Reading a minibinder's interface with a polyketide cyclase family protein

A tryptophan on one of the target's helices marks this binding site, which runs across neighbouring helices to a β-strand. The target is a Pseudonocardiaceae protein of the polyketide cyclase / dehydrase and lipid transport family, possibly a single domain of it. All structures and binding effects described here are predictions, and nothing has been measured.

Target sequence: MPMPVVPLNAAQANQLFKEFTTWMVHSVPADWEQLFLTFRAVGDYVELTGRVVTVLGTARPWTPPERAVDFFVDLRDSMAKPDEGAWTTVRYHLTHPGGYSAEYDWDGEPDWDHVPPAEFFRQEMERYPRTGEHAEWLRARG

The 65-residue starting binder: DEEDAGLSPDERRFKRLMRLMREMREARENGTFDPDKYAFDGKDEETIIEKGSILIVHYKFPFDF

Backbone model:
């Protein structure tokens, strides 16, 4: 049996977020002060939404660059753990000029805009097996 | 190099990001991954908070915008 691949931890993911942020901010409105991204996934189904808050306090929806999905998909796969699966929601919060946070939810059901078809929940369980009480909602949906 | 010819600065930044992700994956797969080599450079503050299944990581680092 091949040796298991060691998952990335949150500290290692931070180097990737630094590079991600350096790339992404060039698409954000010039007067930005805060940026919120929420990425939700099960199997191949994904939702990525954004909001921006400007220096004048205006808050509005903002559509991230499409390629941002590729980053989050790869990140999630890289952080997946044996028997715990992968987180299904990450909330990224960036504050000008350089503070950020990432909030990973490993066991909660994402707050979907649209509940994905059942096949994606089954795909998730095949791709990222879980034991015990991890993400019990997956079994209810699949 | 010649594959980067004609790429915008944004395209170059994204290519660099995806290259870094690929390199880290390959190192993990072949057993040569050194966490200290790829760790954040250590100049920034990190706070990690766990609340049940939720992990929150805060970093503060300068961006050159």

Each mutant carries replacements in the binder and is compared with its parent, the baseline, which is the best design so far.

Phe14, in the binder's first helix, rests against target Trp23 and Arg67. What does p.Phe14Glu do? The modelled interface holds about level, and the baseline stays. Glu14 keeps the Trp23 contact and forms a salt bridge with Arg67, but the binder shifts and its Met21 loses packing, which may cancel the gain.

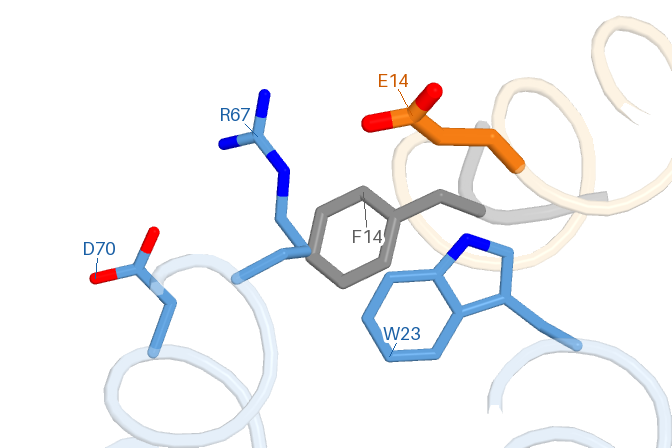
The p.Phe14Glu replacement, with the old side chain gray, the new one orange, and target Trp23, Arg67 and Asp70 blue. Only one of the repeated predictions is pictured each time, with dashes for its possible hydrogen bonds; some don't hold up in repeat predictions, and the text doesn't count them.

The binder's terminal Phe65 touches target Val25, Trp32, His96 and Pro97. Does adding a hydroxyl through p.Phe65Tyr matter? The modelled interface is essentially unchanged, so Phe65 remains. Tyrosine hydrogen-bonds to the Pro97 backbone but leaves Val25, apparently an even trade.

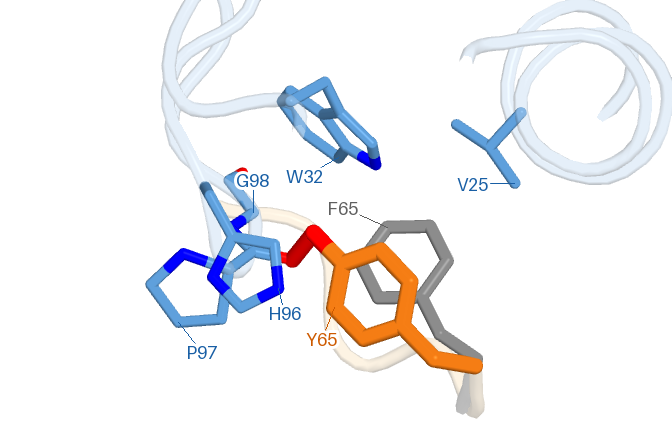
The p.Phe65Tyr replacement beside target Val25, Trp32, His96 and Pro97.

Binder Asp10, in the first helix, makes a backbone hydrogen bond to target Trp23 and touches His26. What follows from p.Asp10Asn? The modelled interface improves, and Asn10 enters the baseline. It packs against target Trp23 and His26 and hydrogen-bonds to Ser27 and the Trp23 backbone. An amide can donate hydrogen bonds where a carboxylate cannot, which probably suits this spot.

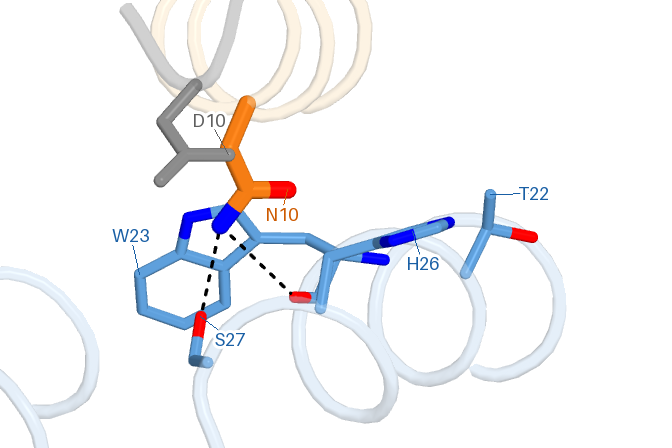
The p.Asp10Asn replacement beside target Trp23, His26 and Ser27.

Binder loop residue Gly42 has no lasting target contact, and Glu46, on the first strand, only grazes target Ala11 and Asn14. How does p.Gly42Asp with p.Glu46Leu fare? There is little net change in the modelled interface, and neither is kept. Asp42 forms a salt bridge with target Lys18, and Leu46 settles against Ala11 and Asn14. Contacts lost along the binder's helix, or the loss of glycine's flexibility, may offset these gains.

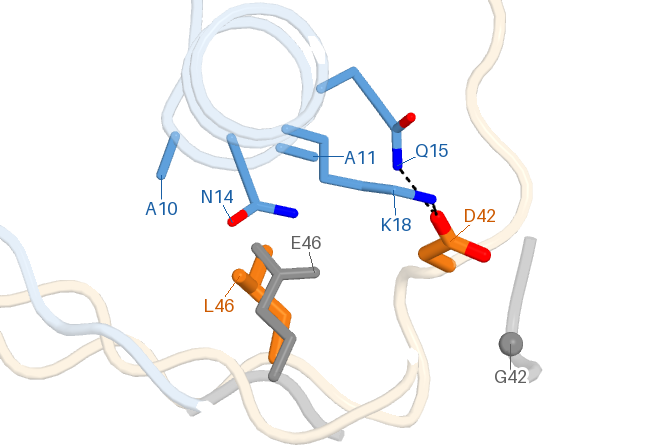
The p.Glu46Leu and p.Gly42Asp replacements near target Ala11, Asn14 and Lys18.

Binder Asn10 engages target Trp23, His26 and Ser27, while loop residue Ala39 brushes target Gln15. What if p.Asn10Ser accompanies p.Ala39Ser? The modelled interface deteriorates, and both are dropped. Ser10 makes only a hydrogen bond to Trp23, and Ser39 still just brushes Gln15. Serine may be too short at position 10, though neither replacement is tested alone.

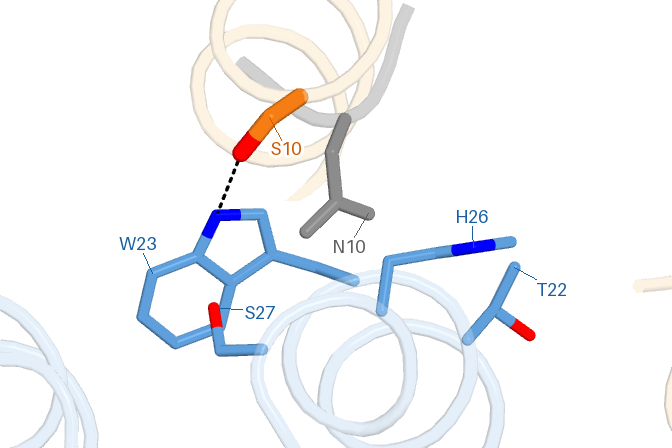
The p.Asn10Ser replacement beside target Trp23, His26 and Ser27.

In the Asn10 baseline, binder Phe14 touches target Trp23, Arg67 and Phe71. What does p.Phe14Glu do here? This time the modelled interface deteriorates, so Phe14 stays. The Arg67 salt bridge forms again, but the Phe71 contact goes, and binder Asn10 loses its Trp23 packing and Ser27 bond. The charge pair seems insufficient to cover those losses.

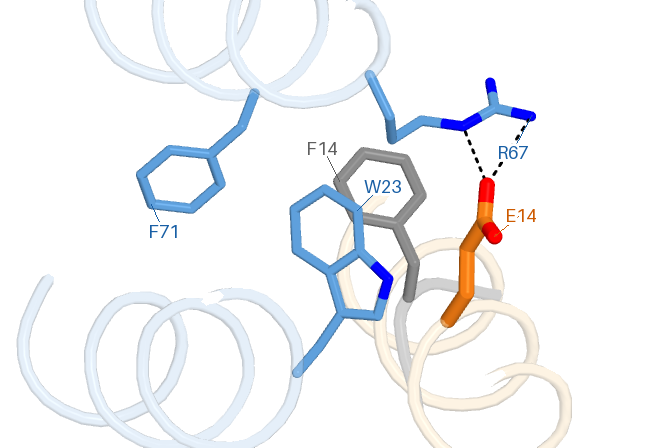
The p.Phe14Glu replacement among target Trp23, Arg67 and Phe71.

Binder Leu17 sits in the helix against target Leu16, Glu19, Phe20 and Phe71, and binder loop residue Asp44 pairs with target Lys18. What comes of p.Leu17Lys with p.Asp44Leu? The modelled interface deteriorates sharply, and the mutant is discarded. It cannot be placed reliably on the target, so its contacts are unknown. Putting a charge into a largely nonpolar patch and removing a salt bridge are both plausible costs.

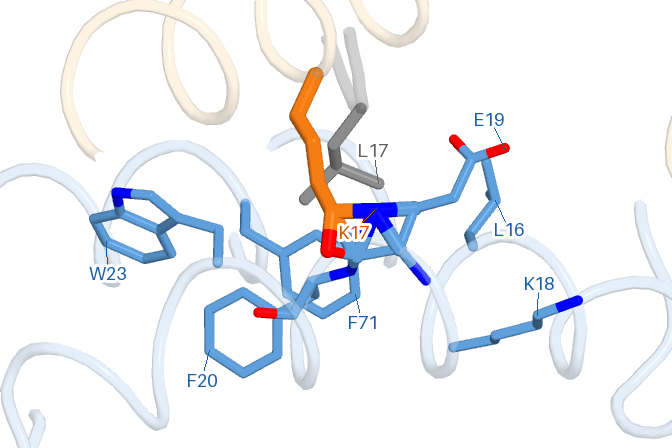
The p.Leu17Lys replacement with target Leu16, Glu19, Phe20 and Phe71.

Binder Phe14 still lies against target Trp23, Arg67 and Phe71, and Glu46 still skims target Ala11 and Asn14. What happens when p.Phe14Glu joins p.Glu46Leu? The modelled interface improves greatly, and both enter the baseline. Glu14 touches Trp23 and pairs with Arg67, Leu46 packs against Ala11 and Asn14, and binder Arg13 gains a hydrogen bond to target His26. Neither replacement brought a gain in its earlier settings, so they may depend on each other. Their contacts look much as they did then and do not explain the size of the effect.

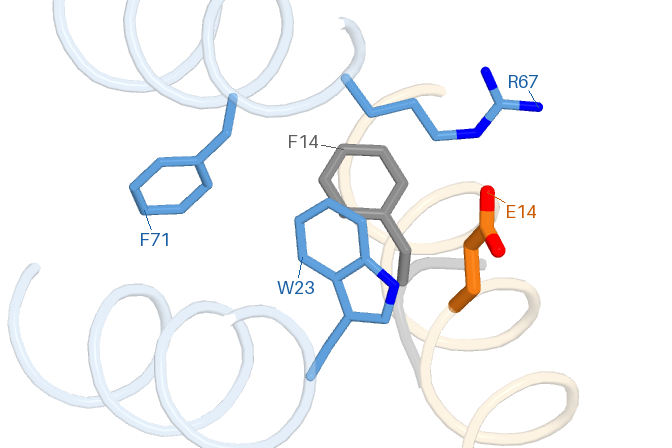
The p.Phe14Glu replacement beside target Trp23, Arg67 and Phe71.

In the binder's loop, Phe33 touches target Leu8, and Phe40 covers target Ala11, Asn14 and Gln15. What is the effect of p.Phe33His with p.Phe40Val? A large deterioration of the modelled interface leaves the baseline in place. His33 hydrogen-bonds to target Gln12, Val40 reaches only Ala11, and binder Pro35 leaves target Val6 and Leu8. The new polar bond probably cannot replace so much packing.

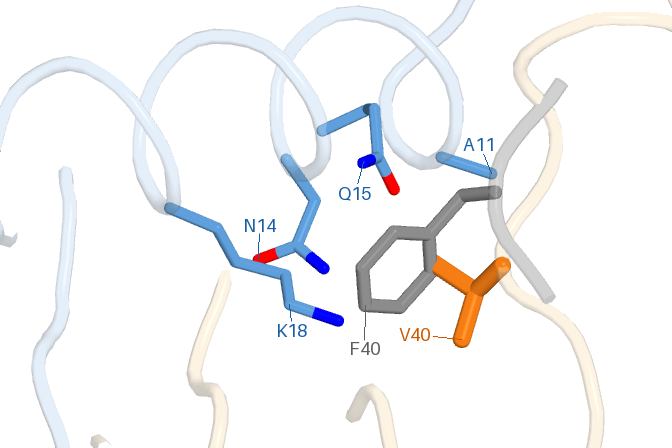
The p.Phe40Val replacement near target Ala11, Asn14 and Gln15.

Binder Pro35, in the same loop, nestles against target Val6 and Leu8, and its backbone hydrogen-bonds to target Gln12. How does p.Pro35Met fare? The modelled interface deteriorates, and proline is retained. Met35 touches only Gln12, and binder Tyr38 also loses Leu8. Proline's rigid ring likely shapes the loop to fit this nonpolar surface.

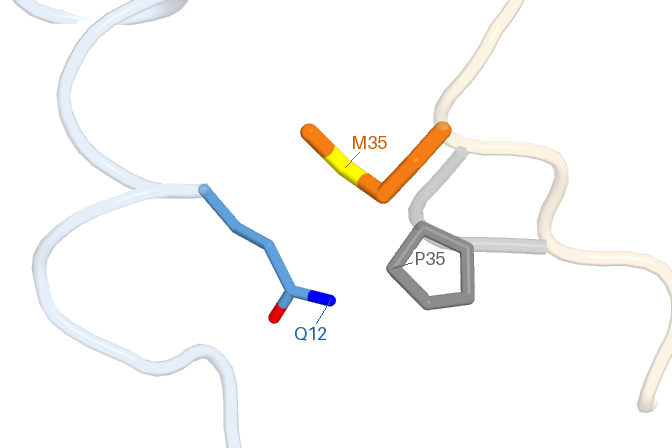
The p.Pro35Met replacement near target Gln12, with the old binder laid onto the new pose.

The binder's helical Arg28 forms salt bridges with target Asp74 and Asp77 and hydrogen-bonds to Ser78. Its tail residue Phe63 touches target Thr21, Leu94, Pro97 and Gly98. What do p.Arg28Asn and p.Phe63Tyr do together? The modelled interface deteriorates, so neither is adopted. Asn28 bonds to the backbone of target Val6 instead, and Tyr63 merely grazes Pro97. Lost charge pairing, lost tail packing or both could be responsible.

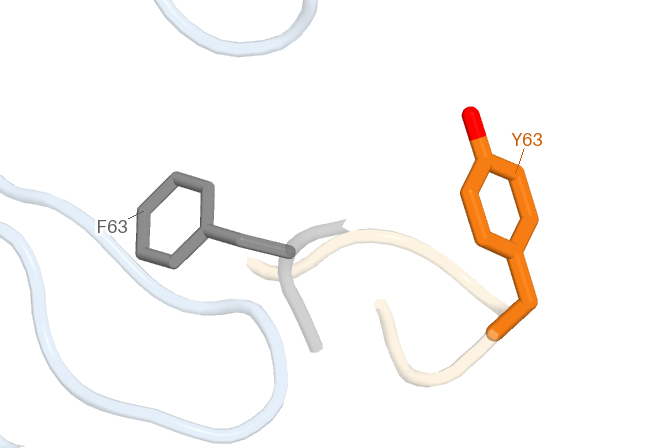
The p.Phe63Tyr replacement, with the old binder laid onto the new pose.

Binder Arg25, in the helix, pairs with target Asp74, while Phe61, in the tail, leans on target Lys18 and Tyr100. What results from p.Arg25Glu with p.Phe61Leu? The modelled interface deteriorates severely, and the baseline stands. No dependable bound arrangement emerges. Glutamate may be repelled by Asp74, and leucine may cover less surface than the ring, but their effects cannot be separated.

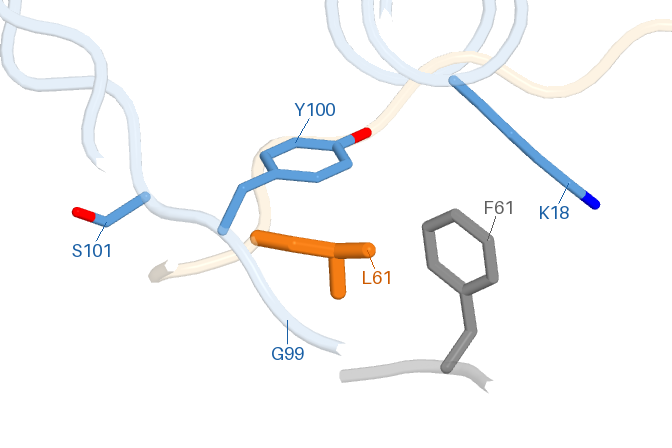
The p.Phe61Leu replacement near target Lys18 and Tyr100, with the mutant laid onto the earlier design's pose.

Binder Phe40 spans target Ala11, Asn14 and Gln15. What does p.Phe40Tyr change? The modelled interface deteriorates, and Phe40 stays. Tyr40 keeps only Ala11, as valine did. The patch seems to suit a large ring without a polar tip.

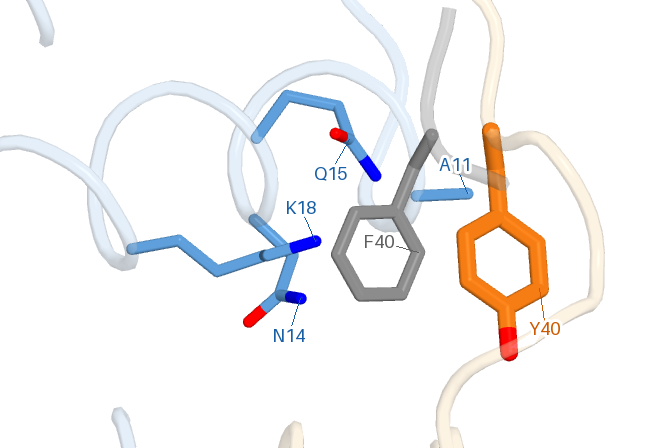
The p.Phe40Tyr replacement near target Ala11, Asn14 and Gln15.

Binder Glu14 touches target Trp23 and pairs with Arg67, and binder Leu46 rests on target Ala11 and Asn14. Where does p.Glu14Phe with p.Leu46Val lead? The modelled interface deteriorates greatly, and both are set aside. Phe14 regains its packing on target Trp23, Arg67 and Phe71, but Val46 makes no lasting contact, and binder Arg16 loses its salt bridge to target Glu19. Valine is probably too short to reach, although the reversion at position 14 may share the cost.

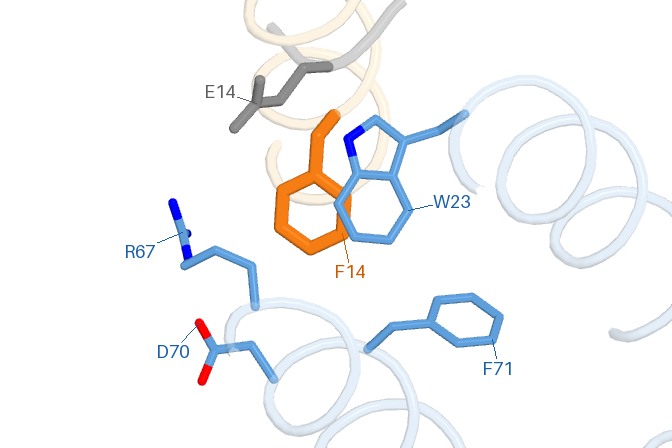
The p.Glu14Phe replacement among target Trp23, Arg67, Asp70 and Phe71.

Binder loop residue Lys43 has no regular partner on the target, and His58, on the second strand, touches target Ser101. What about p.Lys43Asp with p.His58Glu? The modelled interface improves, making this mutant the baseline. Asp43 remains free of the target and Glu58 still touches Ser101, so their own contacts offer no explanation. The benefit may be indirect, since binder Arg28 and Phe61 gain hydrogen bonds to the backbones of target Asp74 and Gly98, respectively.

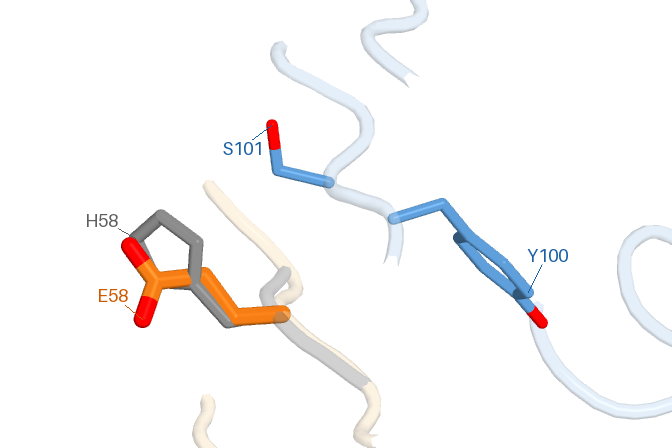
The p.His58Glu replacement beside target Tyr100 and Ser101.

On that binder strand, Leu55 touches target Ala10, Tyr104 and Trp106, and Glu58 meets Ser101. How does p.Leu55Asn with p.Glu58Ala compare? The modelled interface deteriorates, and neither is carried forward. Asn55 preserves backbone pairing and packing with Tyr104 and hydrogen-bonds to Trp106, but no longer packs against Ala10 or Trp106. Ala58 hardly reaches the target. Reduced packing at either position could account for the result.

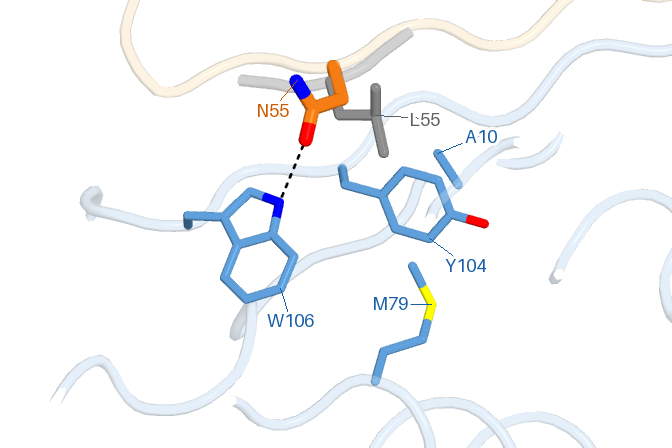
The p.Leu55Asn replacement among target Ala10, Tyr104 and Trp106.

Next along the strand, binder Ile54 lies across target Glu103 and Asp105. Does the isomer swap p.Ile54Leu matter? With leucine the modelled interface deteriorates, so Ile54 remains. Leu54 keeps only Asp105, and the distant binder Phe65 loses several contacts. A β-branched side chain generally favors a strand and may hold this one in position better.

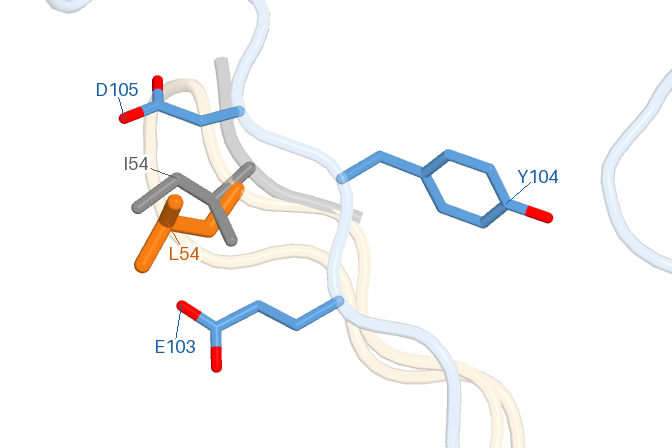
The p.Ile54Leu replacement beside target Glu103, Tyr104 and Asp105.

Binder Glu14 now touches and hydrogen-bonds to target Trp23, and binder Arg25 pairs with target Asp74. What follows from p.Glu14Trp with p.Arg25His? The modelled interface comes out about even, and the baseline is kept. Trp14 packs against target Trp23 and Arg67, while His25 loses hold of the target. Added packing may balance the lost salt bridge, and glutamate appears not to be essential at position 14.

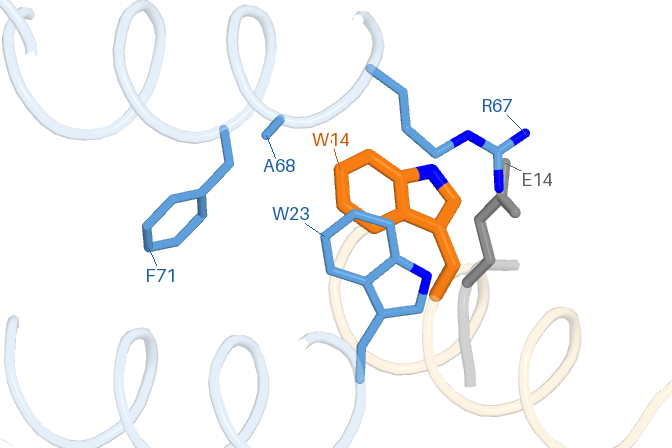
The p.Glu14Trp replacement among target Trp23, Arg67 and Phe71.

The best design overall carries p.Asp10Asn, p.Phe14Glu, p.Lys43Asp, p.Glu46Leu and p.His58Glu, and its modelled interface is confidently predicted and greatly improved over the start.

Its sequence: DEEDAGLSPNERREKRLMRLMREMREARENGTFDPDKYAFDGDDELTIIEKGSILIVEYKFPFDF

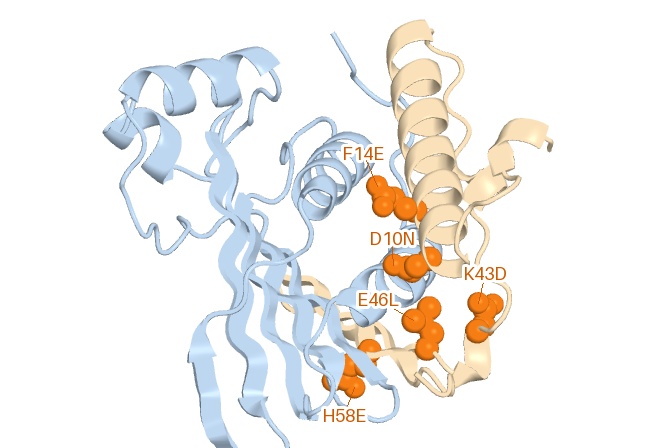
The final complex, with the target pale blue, the binder pale orange and the side chains that differ from the start as orange spheres.

Along the target's helices, the predictions favor a binder helix with an amide at position 10 beside target Trp23, nonpolar Leu17 and Met21 against target Phe71, and Arg28 facing target Asp74 and Asp77. They favor binder Glu14 when paired with Leu46, which reaches target Ala11 and Asn14, though tryptophan at 14 is tolerated alongside His25.

Elsewhere they favor a binder loop that packs through Phe33, Pro35 and Phe40, a strand that pairs its backbone with target Tyr100 to Trp106 and carries β-branched Ile54 and nonpolar Leu55, and an aromatic tail with Phe61 and Phe65. Acidic residues at binder positions 43 and 58 are favored as a pair. The predictions argue against replacing binder Pro35, Phe40 or Ile54 and, less certainly because these replacements come in pairs, against lysine at 17, glutamate at 25, asparagine at 55, or shorter side chains at 10, 28, 46 and 61.